How do you get a small helical protein to settle on a surface that is both greasy and charged? At this site, helices and strands present short aliphatic side chains alongside arginines and an aspartate. A binder has to cover the nonpolar part without stranding a charge away from water or a partner.

Our target is a phage protein Gp138 N-terminal domain-containing protein from Pseudomonadota, or possibly one domain of it: MLNDIQTRIKSLFDHVDGAANVRDAIGQPIQRASVAFVVPVRERPAPNGRDVDIGQPLQEMIVTFGVVIGIKSVNDSTGNKAITTLESYRTNLRNSLYGWKPNAAYEPILLGDGDLVAFASGGLWWVDRFTTNTWYQGVNG

We start from this 63-residue minibinder: GPFEGSSGEEAGQIMIFVAIFEALFPDAEDVEEAVDEFLEAVPIDDPEDTKRRMLMVIRQRRQ

Predicted structure:
């Protein structure tokens, strides 16, 4: 699922990567116009998502992931250009993922919270959360 | 403090890392466990030192 998301959004940012490279990207001057990192967060059972009484055992799982966004800011003493640029990237990101199925095992992605992280290292850092659901089909009777 | 023995750049990195953690895990009841989960998802060279520094910042903010 996470690789499908990285592939989906790869054209929206100058660089897209997984969680392993978040540390090195933060605290260094941002060298590209935009970067994004897909980070796993959590998987939890859905409330009342268990359906063992009407046939095959099925359990719904809520899956949460995040996208960490970095936007380069140049000649931007107030940060207003970086904020405007971030809004455009976030619009494209949310339009790309909202309602999209990562693969046949997952429901369409839903929006979660977004949070400003920092103005640092010549840029602006933001995190968007997303959720999806997957159905686990039991193999035992 | 949480930045003892570190450069200004390392201190800034920890603060950003904490902000990302809090954005990804906003409702964690067990903060230490959540930081462990975060550092498993986001590999780092010295996870024990990073965890210690992150927890010091988080705990100071929640006084």
């Amino acid at each position: 699922m996470l690789n499908d998301i990285q592939t989906r959004i790869k054209s929206l940012f100058d660089h897209v990567d997984g969680a392993a490279n978040v540390r090195d990207a933060i605290g260094q001057p941002i060298q590209r116009a935009s970067v994004a990192f897909v980070v796993p967060v959590r998987e939890r059972p859905a409330p009342n998502g268990r359906d063992v009484d009407i046939g095959q055992p099925l359990q719904e799982m809520i899956v949460t992931f995040g996208v960490v966004i970095g936007i380069k800011s140049v000649n931007d003493s107030t940060g207003n250009k970086a904020i405007t640029t971030l809004e455009s990237y976030r619009t494209n990101l949310r339009n790309s993922l909202y309602g999209w199925k990562p693969n046949a095992a997952y429901e369409p992605i839903l929006l979660g919270d977004g949070d400003l992280v920092a103005f640092a290292s010549g840029g602006l850092w933001w995190v968007d959360r997303f959720t999806t659901n997957t159905w686990y089909q039991g193999v035992n009777g | 403090g949480p930045f003892e023995g570190s450069s200004g750049e390392e201190a800034g990195q920890i603060m950003i890392f904490v902000a990302i953690f809090e954005a990804l895990f906003p409702d964690a009841e067990d903060v230490e466990e959540a930081v462990d989960e975060f550092l498993e998802a986001v590999p780092i060279d010295d996870p024990e030192d990073t965890k210690r520094r992150m927890l010091m910042v988080i705990r100071q903010r929640r006084q």

Every structure and every effect on binding that I describe comes from a prediction model, with nothing measured at the bench. Each design is made from, and compared with, the best so far, which I call the parent sequence.

## Design 1: A23R

We begin in the binder's first helix, replacing Ala23 with a long, positively charged arginine. The starting binder has no reliable placement on the target, so I can't say what the alanine touches. The design ranks lower. Its placement is uncertain too, leaving no contacts to explain the result, and we keep the starting sequence.

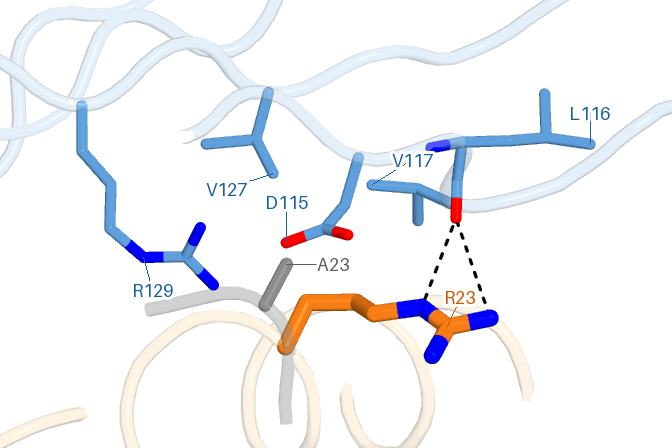
A23R, with the old side chain in gray, the new one in orange, and target residues including Asp115, Val127 and Arg129 in blue. Dashes in these pictures mark polar contacts in a single prediction; some don't hold up in repeat predictions, and the text doesn't count them.

## Design 2: Q13V

In the same helix, polar Gln13, whose contacts are likewise unknown, becomes valine. Predicted affinity rises sharply. The binder now takes a defined position, although Val13 only grazes target Ile26. So slight a contact hardly explains the gain; perhaps removing an amide makes this face easier to bury. This becomes the parent sequence.

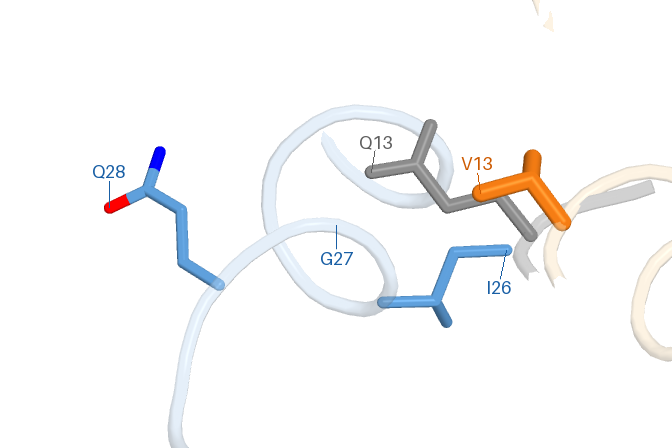
Q13V, shown with target Ile26, Gly27 and Gln28.

## Design 3: E9P and A19E

Binder Glu9, in a loop, forms a salt bridge with target Arg23, while Ala19 in the first helix rests on target Val117. We make them proline and glutamate, respectively. The result is expected to be a much weaker binder, and it has no dependable pose. Losing the ion pair or putting a charge against valine could each be responsible.

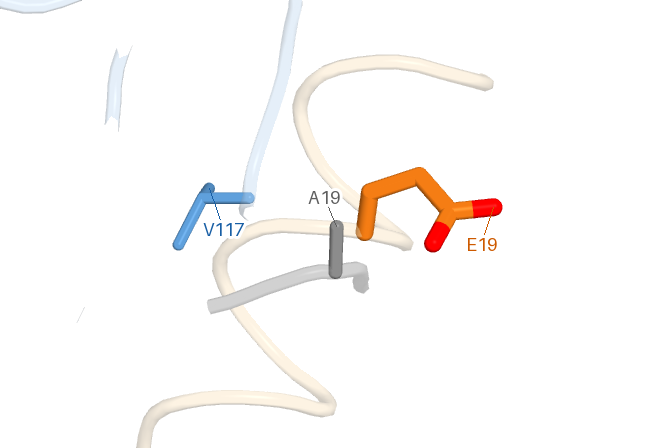
A19E beside target Val117.

## Design 4: L24F

Leu24, at the end of the binder's first helix, nestles among target Val39, Val41 and Val127. What about phenylalanine here? It is predicted to be severely damaging. The model can no longer place the binder with confidence. Both residues are hydrophobic, so I suspect shape: a broad, rigid ring may not fit where leucine does.

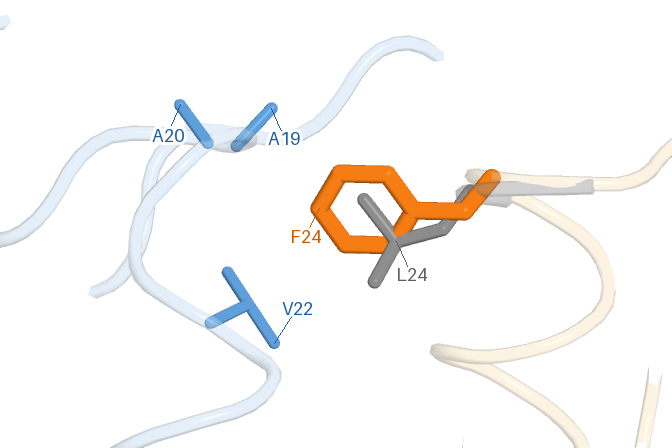
L24F with the two binders superimposed, alongside target Ala19, Ala20 and Val22.

## Design 5: A19L and I44V

Now binder Ala19, on target Val117, grows to leucine, and loop residue Ile44, against target Arg23, shrinks to valine. This design ranks higher. Both positions keep their partners, and binder Glu9 now packs against target Arg23 as well as pairing with its charge. Leucine may cover the target valine more fully, but we can't divide the credit. Both substitutions join the parent sequence.

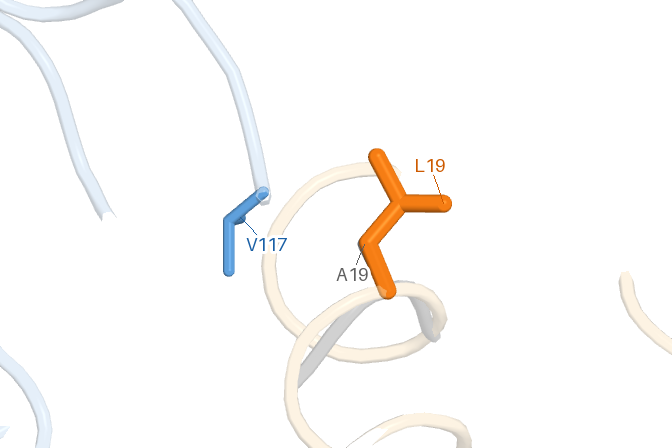
A19L next to target Val117.

## Design 6: E9I and A23E

Here isoleucine replaces binder Glu9, the partner of target Arg23, and glutamate replaces binder Ala23, which lies against target Asp115 and Val127. Predicted affinity falls steeply, and no trustworthy pose remains. Plausibly the new carboxylate is repelled by the aspartate, though removing the salt bridge could contribute too.

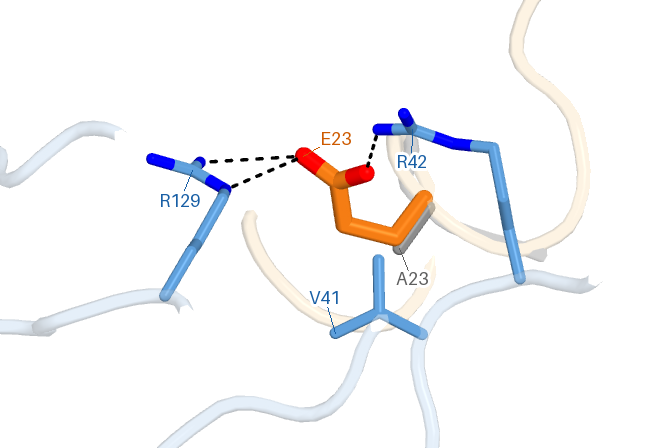
A23E in an overlay of the two binders, with target Val41, Arg42 and Arg129.

## Design 7: L19M and E37R

Binder Leu19, on target Val117, becomes methionine. In the second helix, Glu37, which pairs with target Arg42, becomes arginine. We get a lower-ranking design. Met19 still touches the valine, but Arg37 brings a positive charge close to the target's arginine. Elsewhere, binder Glu9 lets go of target Arg23, which binder Val13 now touches, and binder Ile20 loses target Val127. Repulsion is a likely cause, although the methionine may share the blame.

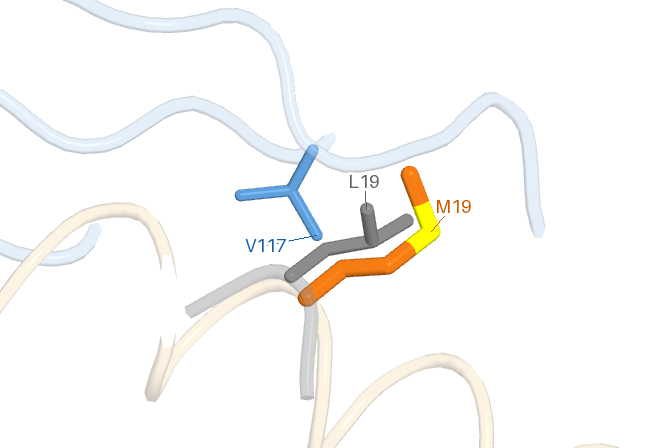
L19M, shown with target Val117.

## Design 8: I16T

Ile16, in the binder's first helix, contacts target Ile26 and Ala120. Threonine keeps its branching but is smaller and carries a hydroxyl. The substitution is predicted to be very damaging. Thr16 reaches only the isoleucine, and binder Glu9 loses its hold on target Arg23. It seems to take a larger, nonpolar side chain to span the two target residues.

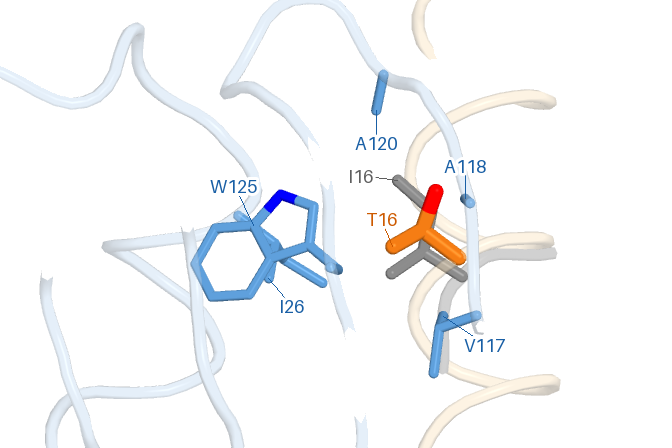
I16T among target residues including Ile26, Val117 and Ala120.

## Design 9: F17L

One position along, binder Phe17 leans on target Arg23, and we exchange its ring for leucine. The design is expected to be a stronger binder. Leu17 lies against target Ile26 instead, which suggests that an aliphatic contact here suits the interface better than the ring on arginine. We carry F17L forward.

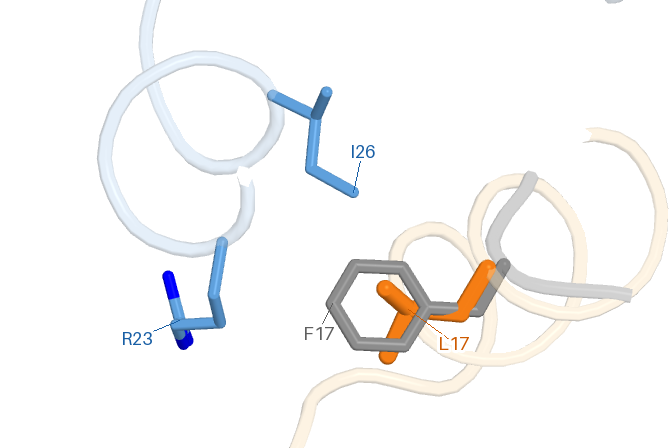
F17L with target Arg23 and Ile26.

## Design 10: I20L and A41L

Two binder residues become leucine: Ile20 in the first helix, which sits on target Val68, Val117 and Val127, and Ala41 in the second, which touches target Pro40. Together they rank far lower. Leu41 keeps the proline, but Leu20 loses target Val127, and binder Ala23 parts from target Asp115. Altered branching at 20 or extra bulk at 41 may disturb how the helices sit.

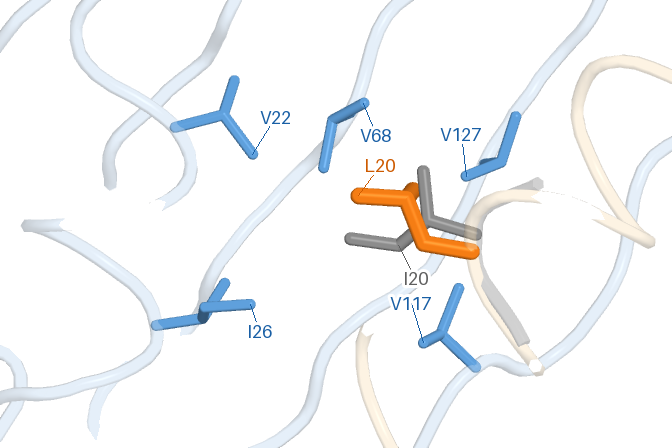
I20L among target residues including Val68, Val117 and Val127.

## Design 11: E9D

Back at binder Glu9, which both packs and pairs with target Arg23, we keep the charge and shorten the side chain by one carbon. Predicted affinity is essentially unchanged. Asp9 makes no lasting contact, but binder Glu10 takes over the salt bridge and binder Val13 touches the same arginine, which probably compensates. The parent sequence keeps Glu9.

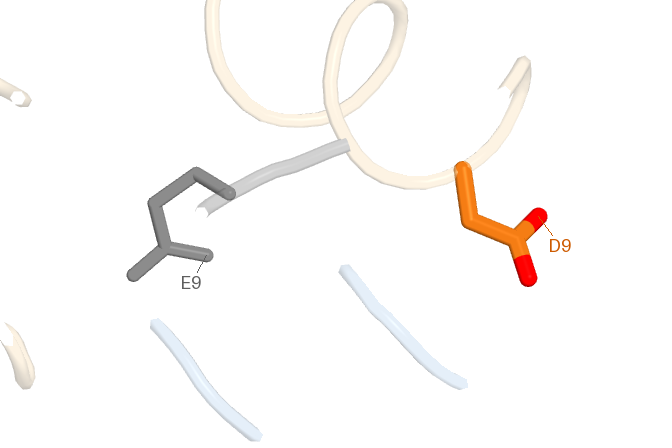
E9D with the binders overlaid and no target residue near enough to draw.

## Design 12: L24V and E37Q

We shorten binder Leu24, in its cluster of target valines, to valine, and neutralize binder Glu37, the partner of target Arg42. This pair is predicted to do heavy damage, and the binder's position becomes uncertain. Valine may be too short to fill the cluster, and glutamine cannot make a salt bridge; either could matter.

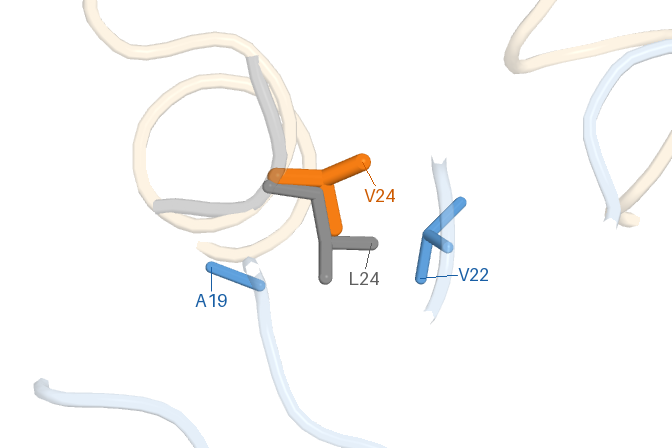
L24V with the binders superimposed, beside target Ala19 and Val22.

## Design 13: I20Y and P43A

Tyrosine now replaces binder Ile20, on target Val68, Val117 and Val127, and alanine replaces loop residue Pro43, on target Ala20. There is a large fall in predicted affinity. The binder adopts a different pose, with Tyr20 on target Ile83, Leu116 and Trp126. Its Ala43 touches target Ala118 and makes backbone-to-backbone hydrogen bonds with target Val117 and Phe119. Tyrosine may be too bulky for the original seat, or the loop may need proline's rigidity. Notice that new hydrogen bonds need not mean a better design.

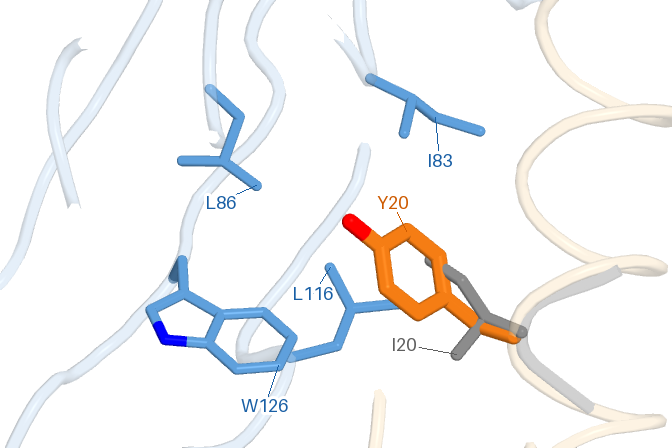
I20Y in an overlay of the binders, with target Ile83, Leu86, Leu116 and Trp126.

## Design 14: A34Q

Ala34, in the binder's second helix, only brushes target Arg42. With glutamine there, the design ranks lower. Gln34 makes no more of that contact, while binder Phe25 loses its packing against the arginine. The longer side chain may be unsettling a nearby interaction and offering nothing in return.

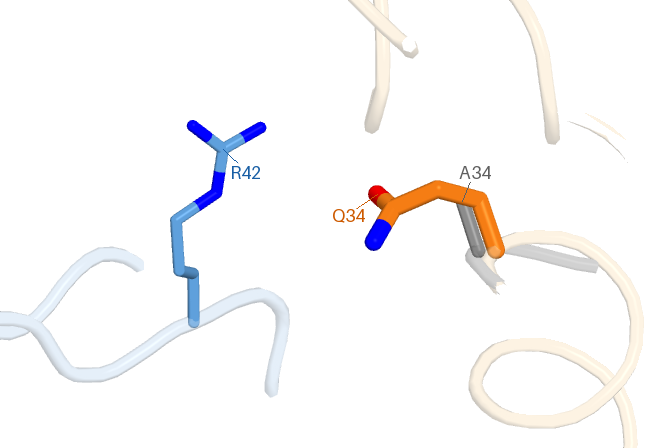
A34Q near target Arg42.

## Design 15: L24Q

Glutamine is roughly leucine's size, but polar. We put it in place of binder Leu24, among target Val39, Val41 and Val127. A far weaker binder is expected, and the model finds no convincing pose. Valine side chains offer an amide no hydrogen bonds. Taking this with the phenylalanine and valine designs, I infer that the position needs both leucine's shape and its nonpolar character.

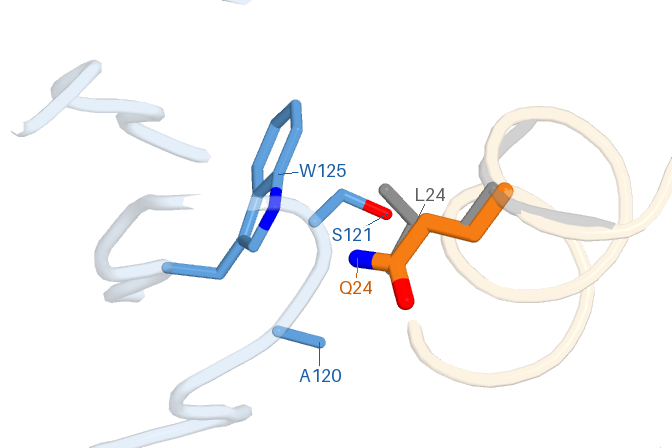
L24Q with the binders overlaid, alongside target Ala120, Ser121 and Trp125.

## Design 16: I16L

Next, binder Ile16, between target Ile26 and Ala120, becomes its isomer leucine. The substitution is predicted to be tolerated, ranking about level. Unlike threonine, leucine keeps both contacts, so nonpolar reach seems to matter more than branching. Binder Ile20 gains target Ile26, while binder Ala23 loses target Asp115. We stay with isoleucine.

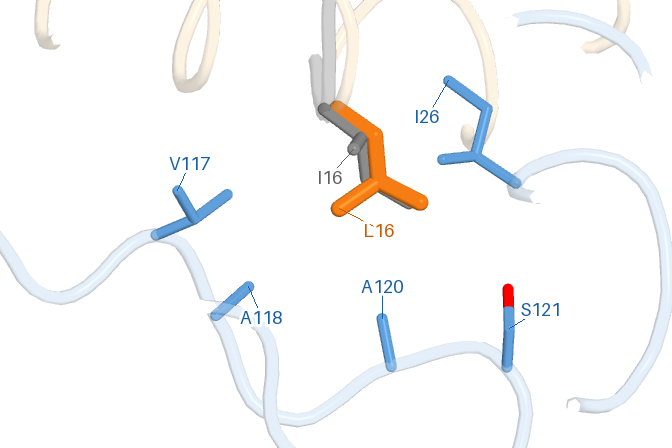
I16L among target residues including Ile26, Ala118 and Ala120.

## Design 17: P26E

Pro26, in the loop between the binder's first two helices, rests against target Arg129, and we change it to glutamate. The ranking hardly moves. Glu26 forms a salt bridge with that arginine and packs against it and target Asp113, while binder Leu24 picks up target Gly66. But the new charge also lies near target Asp113 and Asp115, so attraction and repulsion may cancel. Proline stays.

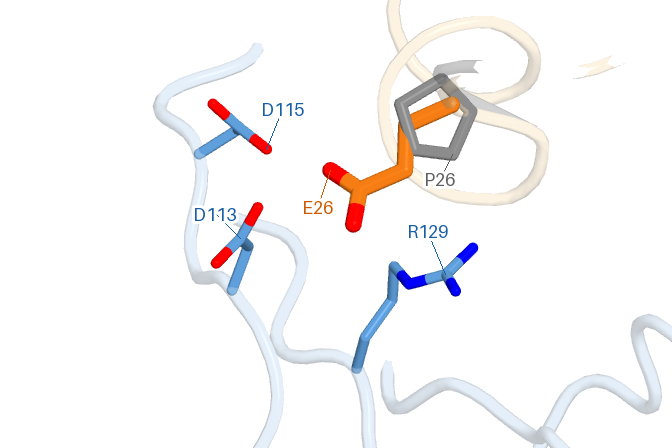
P26E with target Asp113, Asp115 and Arg129.

## What this target asks of a binder

The best overall is design 9, which carries Q13V, F17L, A19L and I44V. It ranks far higher than the start, and its interface is confidently predicted.

Here is its sequence: GPFEGSSGEEAGVIMILVLIFEALFPDAEDVEEAVDEFLEAVPVDDPEDTKRRMLMVIRQRRQ

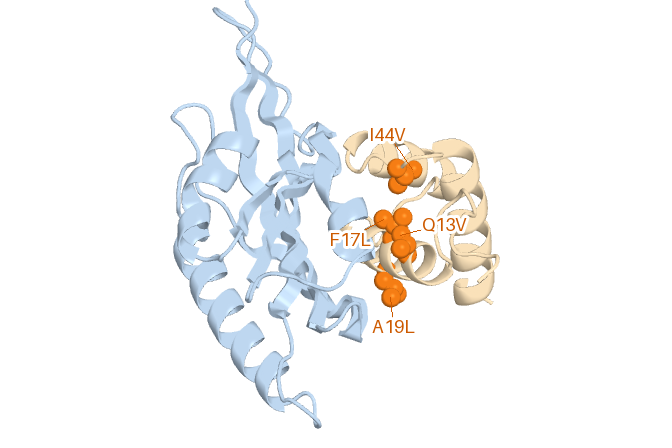
The final complex, with the target in pale blue, the binder in pale orange and the side chains that differ from the start as orange spheres.

The predictions favor, above all, an aliphatic face on the binder's first helix. Its Val13, Ile16 and Leu17 gather around target Ile26, while its Leu19, Ile20 and Leu24 cover the valines of the target's strands. Position 16 accepts isoleucine or leucine, position 17 prefers leucine to phenylalanine, and nothing tried at 24 matches leucine. The case for Leu19 and Ile20 is less direct, since those positions change only alongside others.

Around that face, the favored binder keeps small alanines at 23 and 34, and lays residues 41 to 44 against target Pro40, Val22, Ala20 and Arg23. It offers acidic partners to the target's arginines: position 9 or 10 for Arg23, and probably 37 for Arg42.

What the predictions suggest avoiding is polar or aromatic replacements in the aliphatic face, and like charges facing each other at its edge. They also give little reason to add a salt bridge where the new acid must sit beside the target's aspartates.